The target was a bacterial nucleotidyltransferase.

Target sequence: MENRLKYKIHQYADAVQNFEESLSIDFNKYPEVVIDSLKSGRVQKFKFCVELLWKTIKIYLWEINGIDSKSPKIVVKDFFNLDNCSVQEYEKLIEMLNDRNKLSHIYSKEQFEEIYNRVVQTLPVFLKVKKVLL

Starting nanobody, numbered sequentially along the chain: EVQLVESGGGLVQAGGSLRLSCVASGITESRKYMAWYRQPPGNERDWVATILGGLIDYADSVKGRFTVSRDNAKNTLYLQMNSLEPEDTATYYCWDLYELIWGQGTLVTVSS

The predicted pose of the binder on its target:
């Protein structure tokens, strides 16, 4: 059980590192079509980070608190209610879950760019949750 | 505790320039992860620019006109605004992406 949590934290940390590395790419070196692909890659890495975030917290809550939280938003709510994050961090985590879901239903470039701009700002939240889990 | 204080707003004619400052207090990683937002009168806050460590990104509406920079020795984030237009009129906020806190804002008014 302890080894499973440590493994999941490692998977989460690796995903966050890959996301962070994607944010270091200098877009000014590339034509627009390449930039579009790079933005899509950042979005995919964000989605992966969000999935691993709530799944790792779910295991954390079970192993540490004996709580079996059934869905992503309940996992994040229980994490907050047990004083693992601030109300501002909780609200941001919920927004990230909502954005993850919205990315499956985008129909315009305008909608994509709005969510994308929030996506690139999420790295520090992933890093802060990583600190809590370690 | 981290606090953010913006300054440098004011009234400027269209085509003019202003430089905004955001001074961060406290020991944090906030200097690495900052953003500028603006709130036009009667509207929602709009994203302007983001710093993520060494990378800087801008909203399309300000690219080529606005430049973000920072002075780590002074814990200060700057927003250099050139070629200002009346549509740039807004209260400008800096935001700490790590601590999730806002500054008080500084008003920029661009007259035609």
């Amino acid at each position: 059980m302890e080894n499973r949590l440590k493994y999941k934290i490692h998977q989460y940390a690796d995903a966050v590192q890959n996301f962070e590395e994607s944010l270091s790419i200098d877009f000014n070196k590339y034509p627009e079509v390449v930039i579009d692909s790079l933005k899509s890659g950042r979005v995919q890495k964000f989605k992966f980070c969000v999935e691993l975030l709530w799944k790792t917290i779910k295991i954390y809550l079970w192993e540490i608190n004996g709580i079996d939280s059934k869905s992503p938003k309940i996992v994040v709510k229980d994490f907050f209610n047990l004083d693992n994050c601030s109300v501002q961090e909780y609200e941001k985590l919920i927004e990230m879950l909502n954005d993850r879901n919205k990315l499956s239903h985008i129909y315009s470039k305008e909608q994509f760019e709005e969510i994308y701009n929030r996506v690139v700002q999420t790295l520090p939240v992933f890093l802060k949750v990583k600190k809590v889990l370690l | 505790e981290v606090q953010l204080v913006e300054s440098g707003g004011g009234l400027v004619q269209a085509g003019g320039s202003l430089r905004l400052s955001c001074v961060a207090s406290g020991i944090t990683e906030s200097r690495k992860y900052m953003a500028w937002y603006r709130q036009p009168p009667g509207n929602e806050r709009d994203w302007v620019a983001t710093i993520l460590g060494g990378l800087i990104d801008y909203a399309d509406s300000v690219k080529g006109r606005f430049t973000v920079s920072r002075d780590n020795a002074k814990n200060t984030l700057y927003l250099q605004m050139n070629s200002l237009e009346p549509e740039d009129t807004a209260t400008y906020y800096c935001w700490d992406l790590y601590e999730l806190i806002w500054g008080q804002g500084t008003l920029v008014t661009v007259s035609s």

All structures and binding outcomes here were computed by a model rather than measured.

The first mutant combined L52→I and L55→F in CDR2 with Y98→F in CDR3. Binder L52 had rested on target V120 and P124, and L55 on target L23. Y98 had lain against target P124 and K128, with a backbone hydrogen bond to K128 and a further hydrogen bond to K131. The set was predicted to be deleterious. No reliable bound arrangement emerged, so the loss of the tyrosine hydroxyl could not be separated from the reshaping of CDR2.

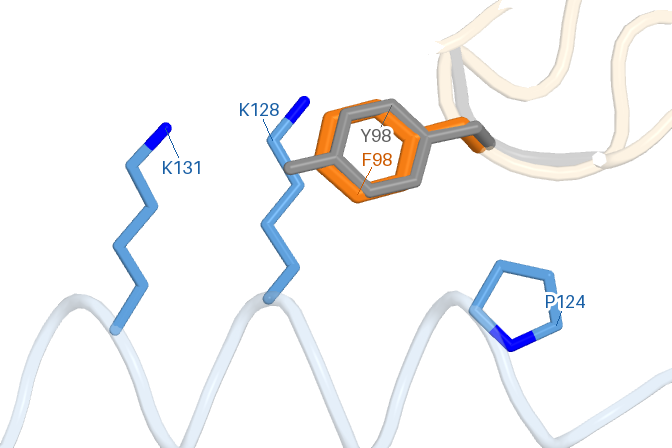
Y98→F beside target P124, K128 and K131, with the old side chain gray, the new one orange and target residues blue. Here and below, any dashes link polar atoms that lie close in one sampled model; the text counts only contacts that most of the models share.

Y33→N and L97→A replaced a CDR1 ring that had touched target P124 and a CDR3 leucine that had touched target Q121. The pair was expected to reduce affinity sharply. The nanobody could not be placed with confidence, possibly because both substitutions withdrew nonpolar surface from the same target helix.

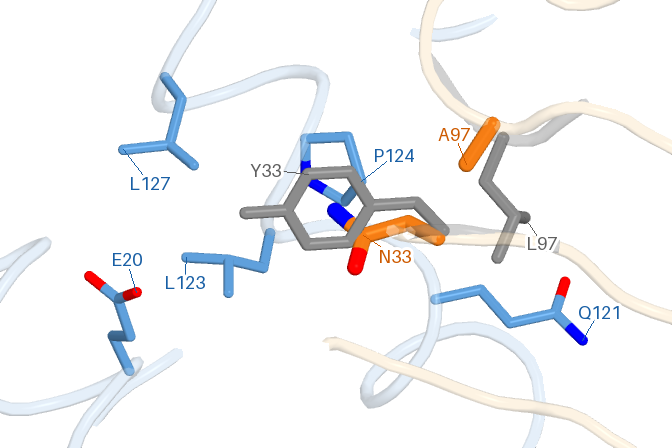
Y33→N and L97→A, laid onto the earlier pose, with target E20, Q121, L123, P124 and L127.

In CDR3, Y98→W enlarged the ring that met target P124, K128 and K131, while L100→S shortened the side chain lying against target Q88 and E89. This mutant was predicted to be very harmful, and its position on the target was uncertain. The indole may have been too bulky, or serine too small to cover the surface left by leucine.

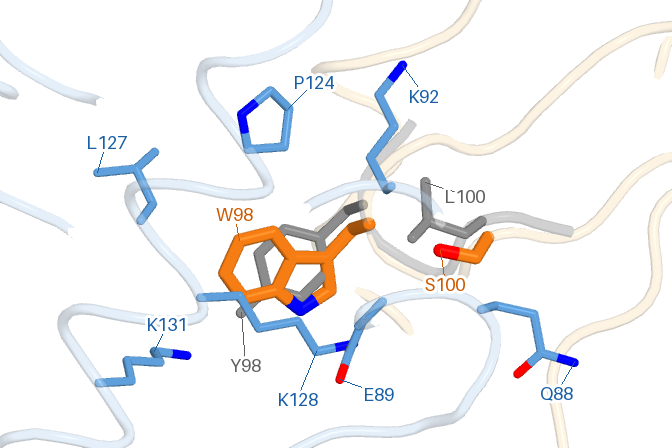
Y98→W and L100→S, laid onto the earlier pose, with target Q88, E89, K92, P124, L127, K128 and K131.

Y33→F and Y98→I altered both binder tyrosines that touched target P124, including the one bonded to K128 and K131. A large loss of affinity was predicted, with no dependable complex. Losing a flat ring at position 98 was a plausible cause, since aromatic faces sit well against proline, but the hydroxyl at 33 had gone too.

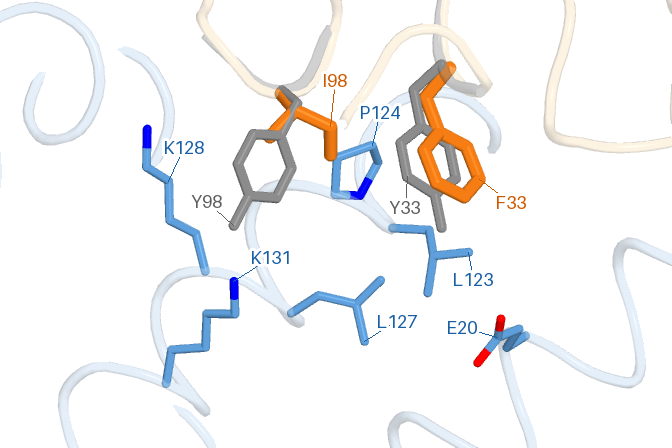
Y98→I and Y33→F, laid onto the earlier pose, with target E20, L123, P124, L127, K128 and K131.

L52→V, made alone, trimmed one carbon from the CDR2 residue resting on target V120 and P124. It was predicted to be strongly beneficial, and the mutant became the running best. Valine kept the contact with V120 and exchanged P124 for target L123, while binder L55 now reached V120 as well. The shorter side chain probably let the loop settle more closely against this hydrophobic patch.

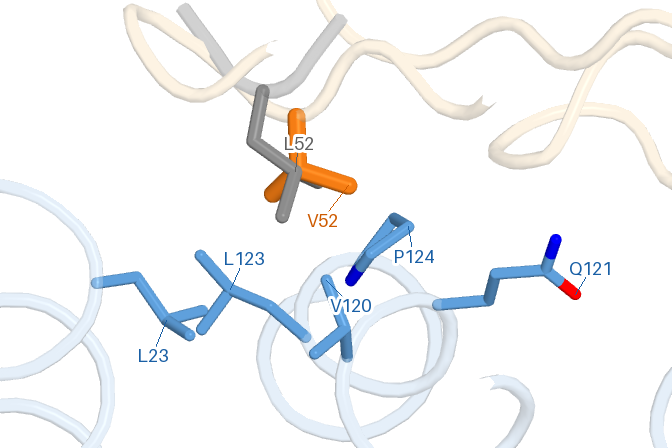
L52→V among target L23, V120, Q121, L123 and P124.

With V52 carried forward, Y98→W, E99→P and L100→F rewrote a stretch of CDR3. Y98 had engaged target P124, K128 and K131, E99 had formed a salt bridge with K128, and L100 had touched target Q88 and E89. The combination was predicted to be highly deleterious and gave no trustworthy binding geometry. Proline removes a charge and restricts the backbone, which may have made the larger rings on either side hard to accommodate.

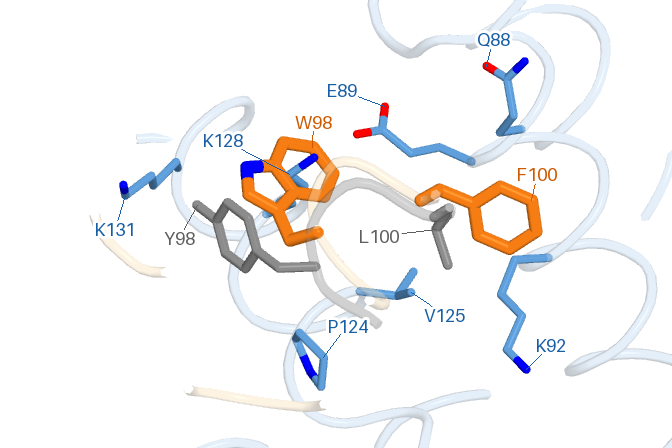
L100→F and Y98→W, laid onto the earlier pose, with target Q88, E89, K92, P124, V125, K128 and K131.

G53→L and G54→A added side chains to two CDR2 glycines, neither of which had made lasting contact with the target. The pair was expected to enhance affinity and joined V52 in the running best. L53 leaned on target E20, whereas A54 still had no steady partner. The gain could have come from leucine covering the aliphatic part of the glutamate, from a less flexible loop, or from both.

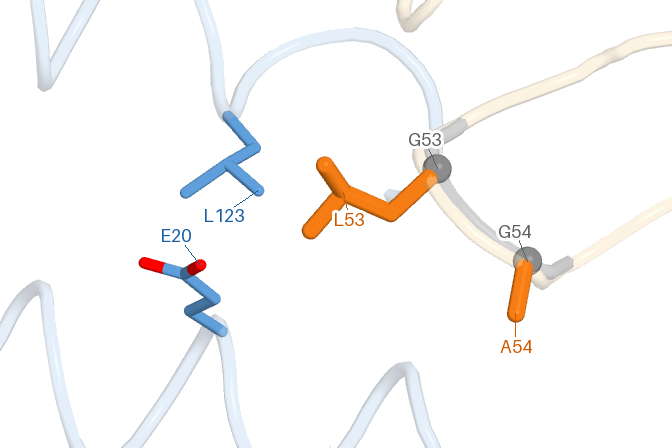
G53→L and G54→A near target E20 and L123.

E99→D shortened an acidic CDR3 residue that by now only grazed target K128. The substitution was predicted to be neutral and was not kept. Aspartate did form a salt bridge with K128, but such pairs often yield little at a protein surface, where water competes for both charges.

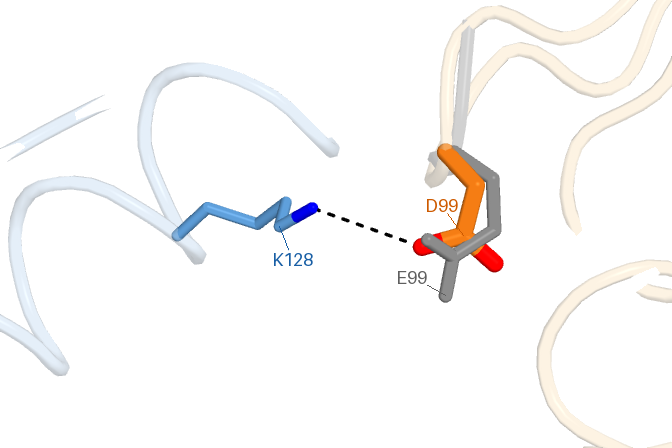
E99→D beside target K128.

L97→E and L100→M changed the binder leucines that lay against target Q121 and against target Q88 and E89, respectively. Affinity was expected to fall steeply. Locally the contacts looked favorable: E97 formed a salt bridge with target K92 and touched Q121 and P124, and M100 added K92 to its neighbors. In CDR2, however, V52 lost target V120 and L123, and L55 lost target L23, although A54 gained target S24. The binder had apparently shifted, trading hydrophobic packing for an ion pair that was costly to desolvate.

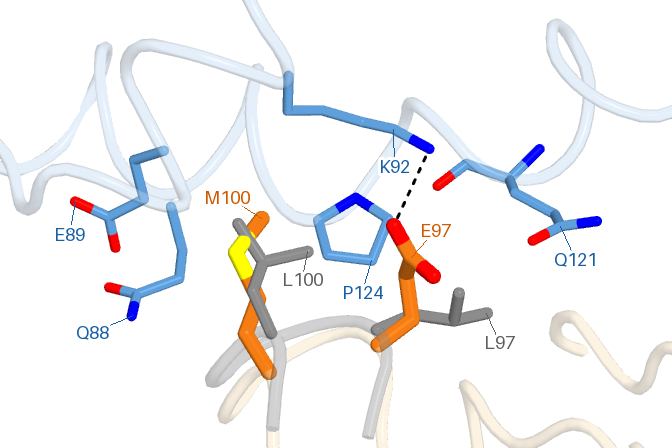
L100→M and L97→E with target Q88, E89, K92, Q121 and P124.

L55→F put a ring where leucine had touched target L23 and V120, and L97→K put a positive charge where leucine had touched target Q121. The mutant was predicted to be severely harmful, and no convincing placement was found. Lysine might have been repelled by nearby target K92, though a simple charge rule would not explain why the glutamate mutant also fared badly. A preference for nonpolar surface at 97 fitted both, and crowding by F55 remained possible.

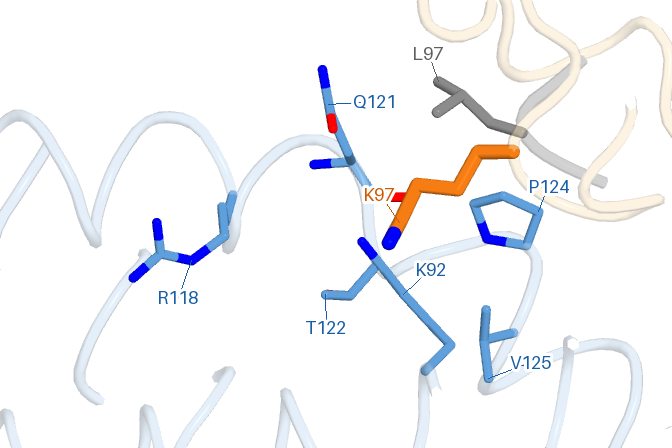
L97→K, laid onto the earlier pose, with target K92, R118, Q121, T122, P124 and V125.

L55→A, E99→D and L100→M came next. Binder L55 had covered target L23 and V120, E99 had brushed target K128, and L100 had met target Q88 and E89. Together they were predicted to be harmless but no improvement, and the running best stood. A54 and A55 each made a main-chain hydrogen bond to the backbone of target L23, L53 and A55 lay against that leucine, and A54 touched target S24. D99 and M100 kept the contacts of their predecessors. Meanwhile, framework Y37 lost its hydrogen bond to target Q121, which may have helped offset the closer fit of CDR2.

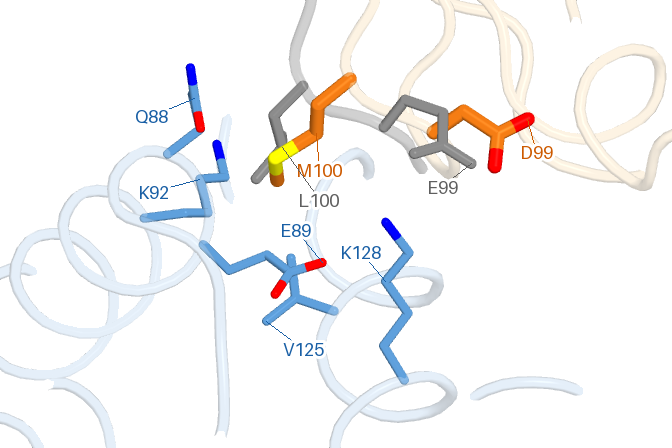
L100→M and E99→D with target Q88, E89, K92, V125 and K128.

L53→T, L97→F and L100→F replaced the binder leucines touching target E20, target Q121, and target Q88 and E89, in that order. The result was predicted to be deleterious. Both rings reached further, F97 to target P124 and F100 to target K92 and V125, but T53 found no stable partner. Binder T50, V52 and L55 also lost their packing against target Q121, L123 and V120, respectively. Extra contact in CDR3 seemingly could not make up for a loosened CDR2.

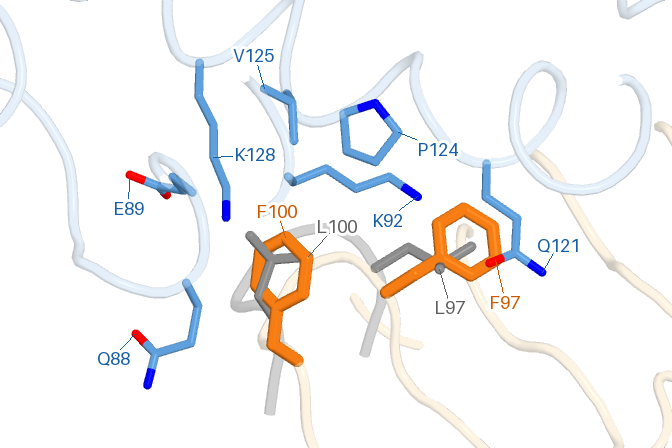
L100→F and L97→F with target Q88, E89, K92, Q121, P124, V125 and K128.

Y33→F removed the hydroxyl from the ring on target P124, and T50→S removed a methyl group from a residue that both pressed against and hydrogen-bonded to target Q121. The pair was expected to reduce affinity. F33 retained P124 and added target L123, while S50 stayed against Q121 without the hydrogen bond. Threonine's methyl may have held its hydroxyl in the bonding orientation, although a cost from Y33→F could not be excluded.

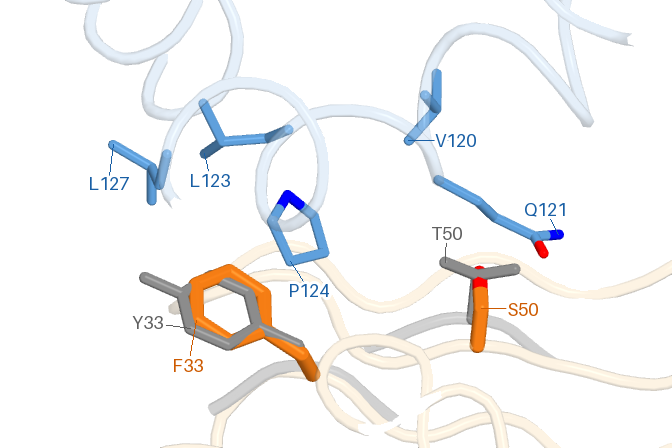
Y33→F and T50→S with target V120, Q121, L123, P124 and L127.

Y33→A, L97→P and Y98→R all faced one target helix, where Y33 had met P124, L97 had met Q121, and Y98 had engaged P124, K128 and K131. The mutant was predicted to be markedly deleterious, and the complex was poorly defined. Removing both rings from the target's proline, constraining CDR3 and bringing arginine near the target's lysines could each have contributed.

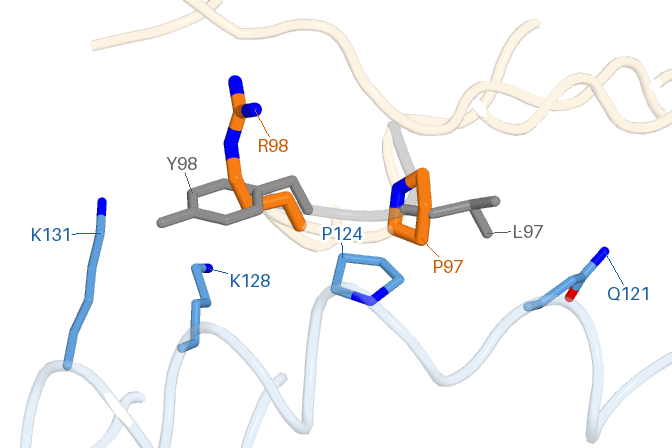
Y98→R and L97→P, laid onto the earlier pose, with target Q121, P124, K128 and K131.

L55→A and L100→M returned, this time with D57→T. Binder D57 had only skimmed target Y116 and V120, while L55 had touched target L23 and V120, and L100 target Q88 and E89. The mutant was predicted to be helpful, and all three substitutions entered the running best. T57 nestled against target Y116, N117 and V120. The backbone hydrogen bonds from A54 and A55 to target L23 reappeared, as did the contacts of L53 with L23 and of A54 with target S24, and M100 kept the leucine's partners. Because L55→A and L100→M had been neutral alongside E99→D, threonine was the likeliest source of the gain, though it was never tried alone. An uncharged, branched side chain probably suited the edge of the hydrophobic patch better than a carboxylate.

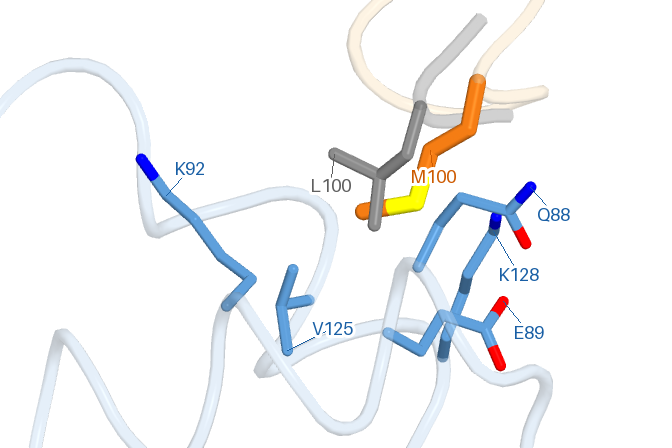
L100→M with target Q88, E89, K92, V125 and K128.

On this background, L97→K and Y98→H replaced the leucine on target Q121 and the tyrosine that lay on target P124 and K128 with a backbone hydrogen bond to the latter. A large reduction in affinity was predicted, and the binding mode was unresolved. A charge at 97 may again have been unwelcome, and histidine offered a smaller, more polar face than tyrosine.

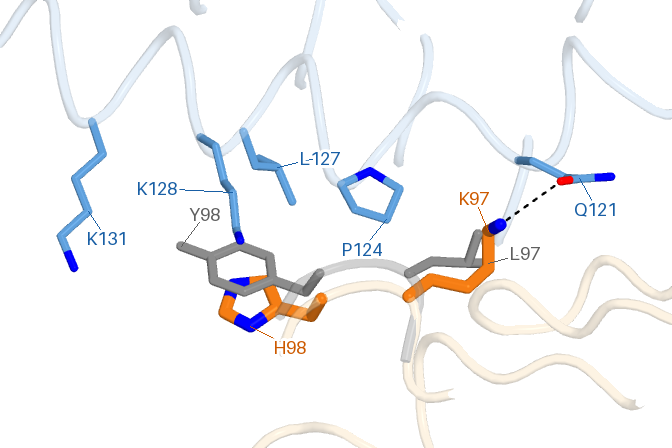
Y98→H and L97→K with target Q121, P124, L127, K128 and K131.

V52→Y enlarged the residue seated on target V120 and L123, and L97→N made the neighbor of target Q121 polar. This pair was predicted to be strongly harmful and yielded no credible complex. Tyrosine probably overfilled a site where valine had outperformed leucine, while asparagine may have weakened the packing at 97.

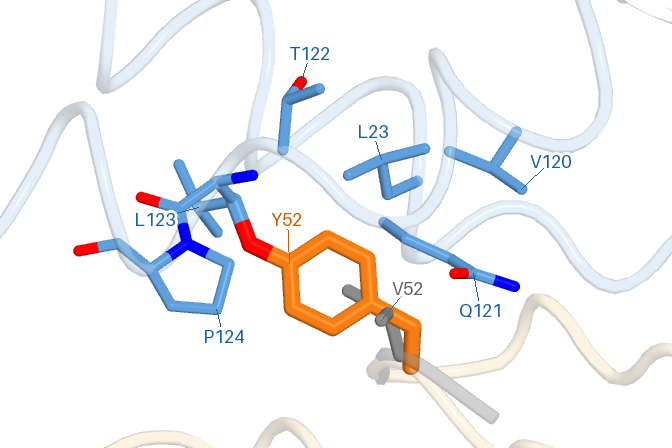
V52→Y among target L23, V120, Q121, T122, L123 and P124.

Y58→W enlarged a CDR2 ring that had made only glancing contact with target N117. It was predicted to be neutral and was not retained. Tryptophan touched N117 just as lightly, suggesting that this position lay at the margin of the interface.

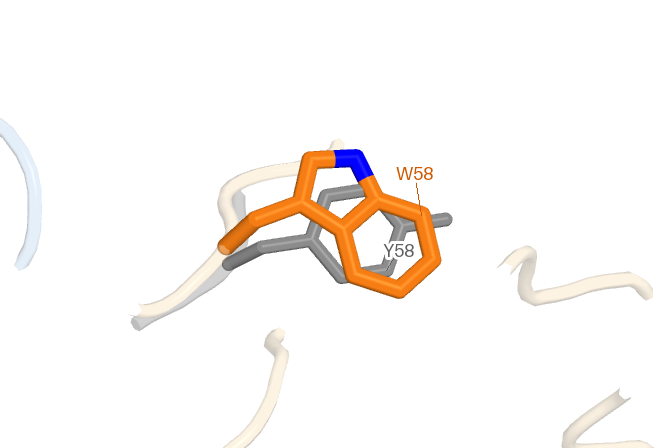
Y58→W, with no target residue close enough to be drawn.

The best design overall carried L52→V, G53→L, G54→A, L55→A, D57→T and L100→M. It was predicted to bind far better than the starting nanobody, and its interface was modelled with confidence.

Final sequence: EVQLVESGGGLVQAGGSLRLSCVASGITESRKYMAWYRQPPGNERDWVATIVLAAITYADSVKGRFTVSRDNAKNTLYLQMNSLEPEDTATYYCWDLYEMIWGQGTLVTVSS

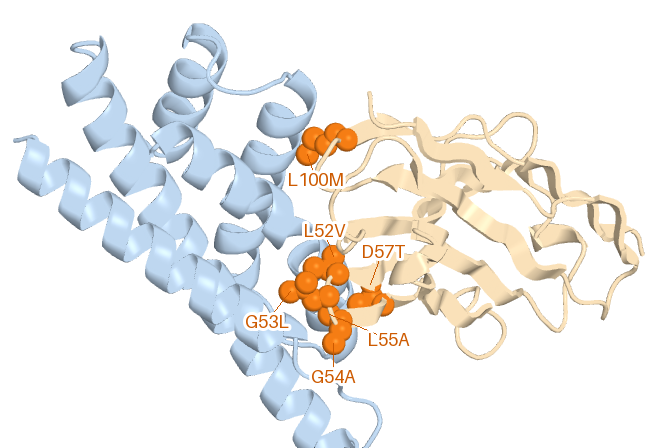
The whole final complex, with the target pale blue, the binder pale orange and side chains that differ from the start as orange spheres.

Against this target, the predictions favored a CDR2 fitted closely to the hydrophobic patch of target L23, V120 and L123. Compact valine at binder position 52 was the only gain traced to a single substitution. Around it, the preferred loop had leucine at 53 against target E20, L23 and L123, alanines at 54 and 55 with their backbone bonded to that of L23, and threonine at 57 against target Y116, N117 and V120.

The rest of the favored interface ran mostly along the same target helix as V120. Binder W47 lay on target N117, T50 hydrogen-bonded to target Q121 with aliphatic L97 alongside, and Y33 and Y98 covered target P124, with Y98 also engaging K128. Leucine or methionine served at binder position 100, against target Q88 and E89, and conservative substitutions at binder 58 and 99 made little difference.

The predictions disfavored mutants with a large ring at binder 52, 55 or 100, a charged or polar residue at 97, or any tested replacement of Y33, T50, L97 or Y98, although these substitutions always came with others. Above all, they argued against gaining a salt bridge or extra CDR3 contact at the expense of the close packing of CDR2.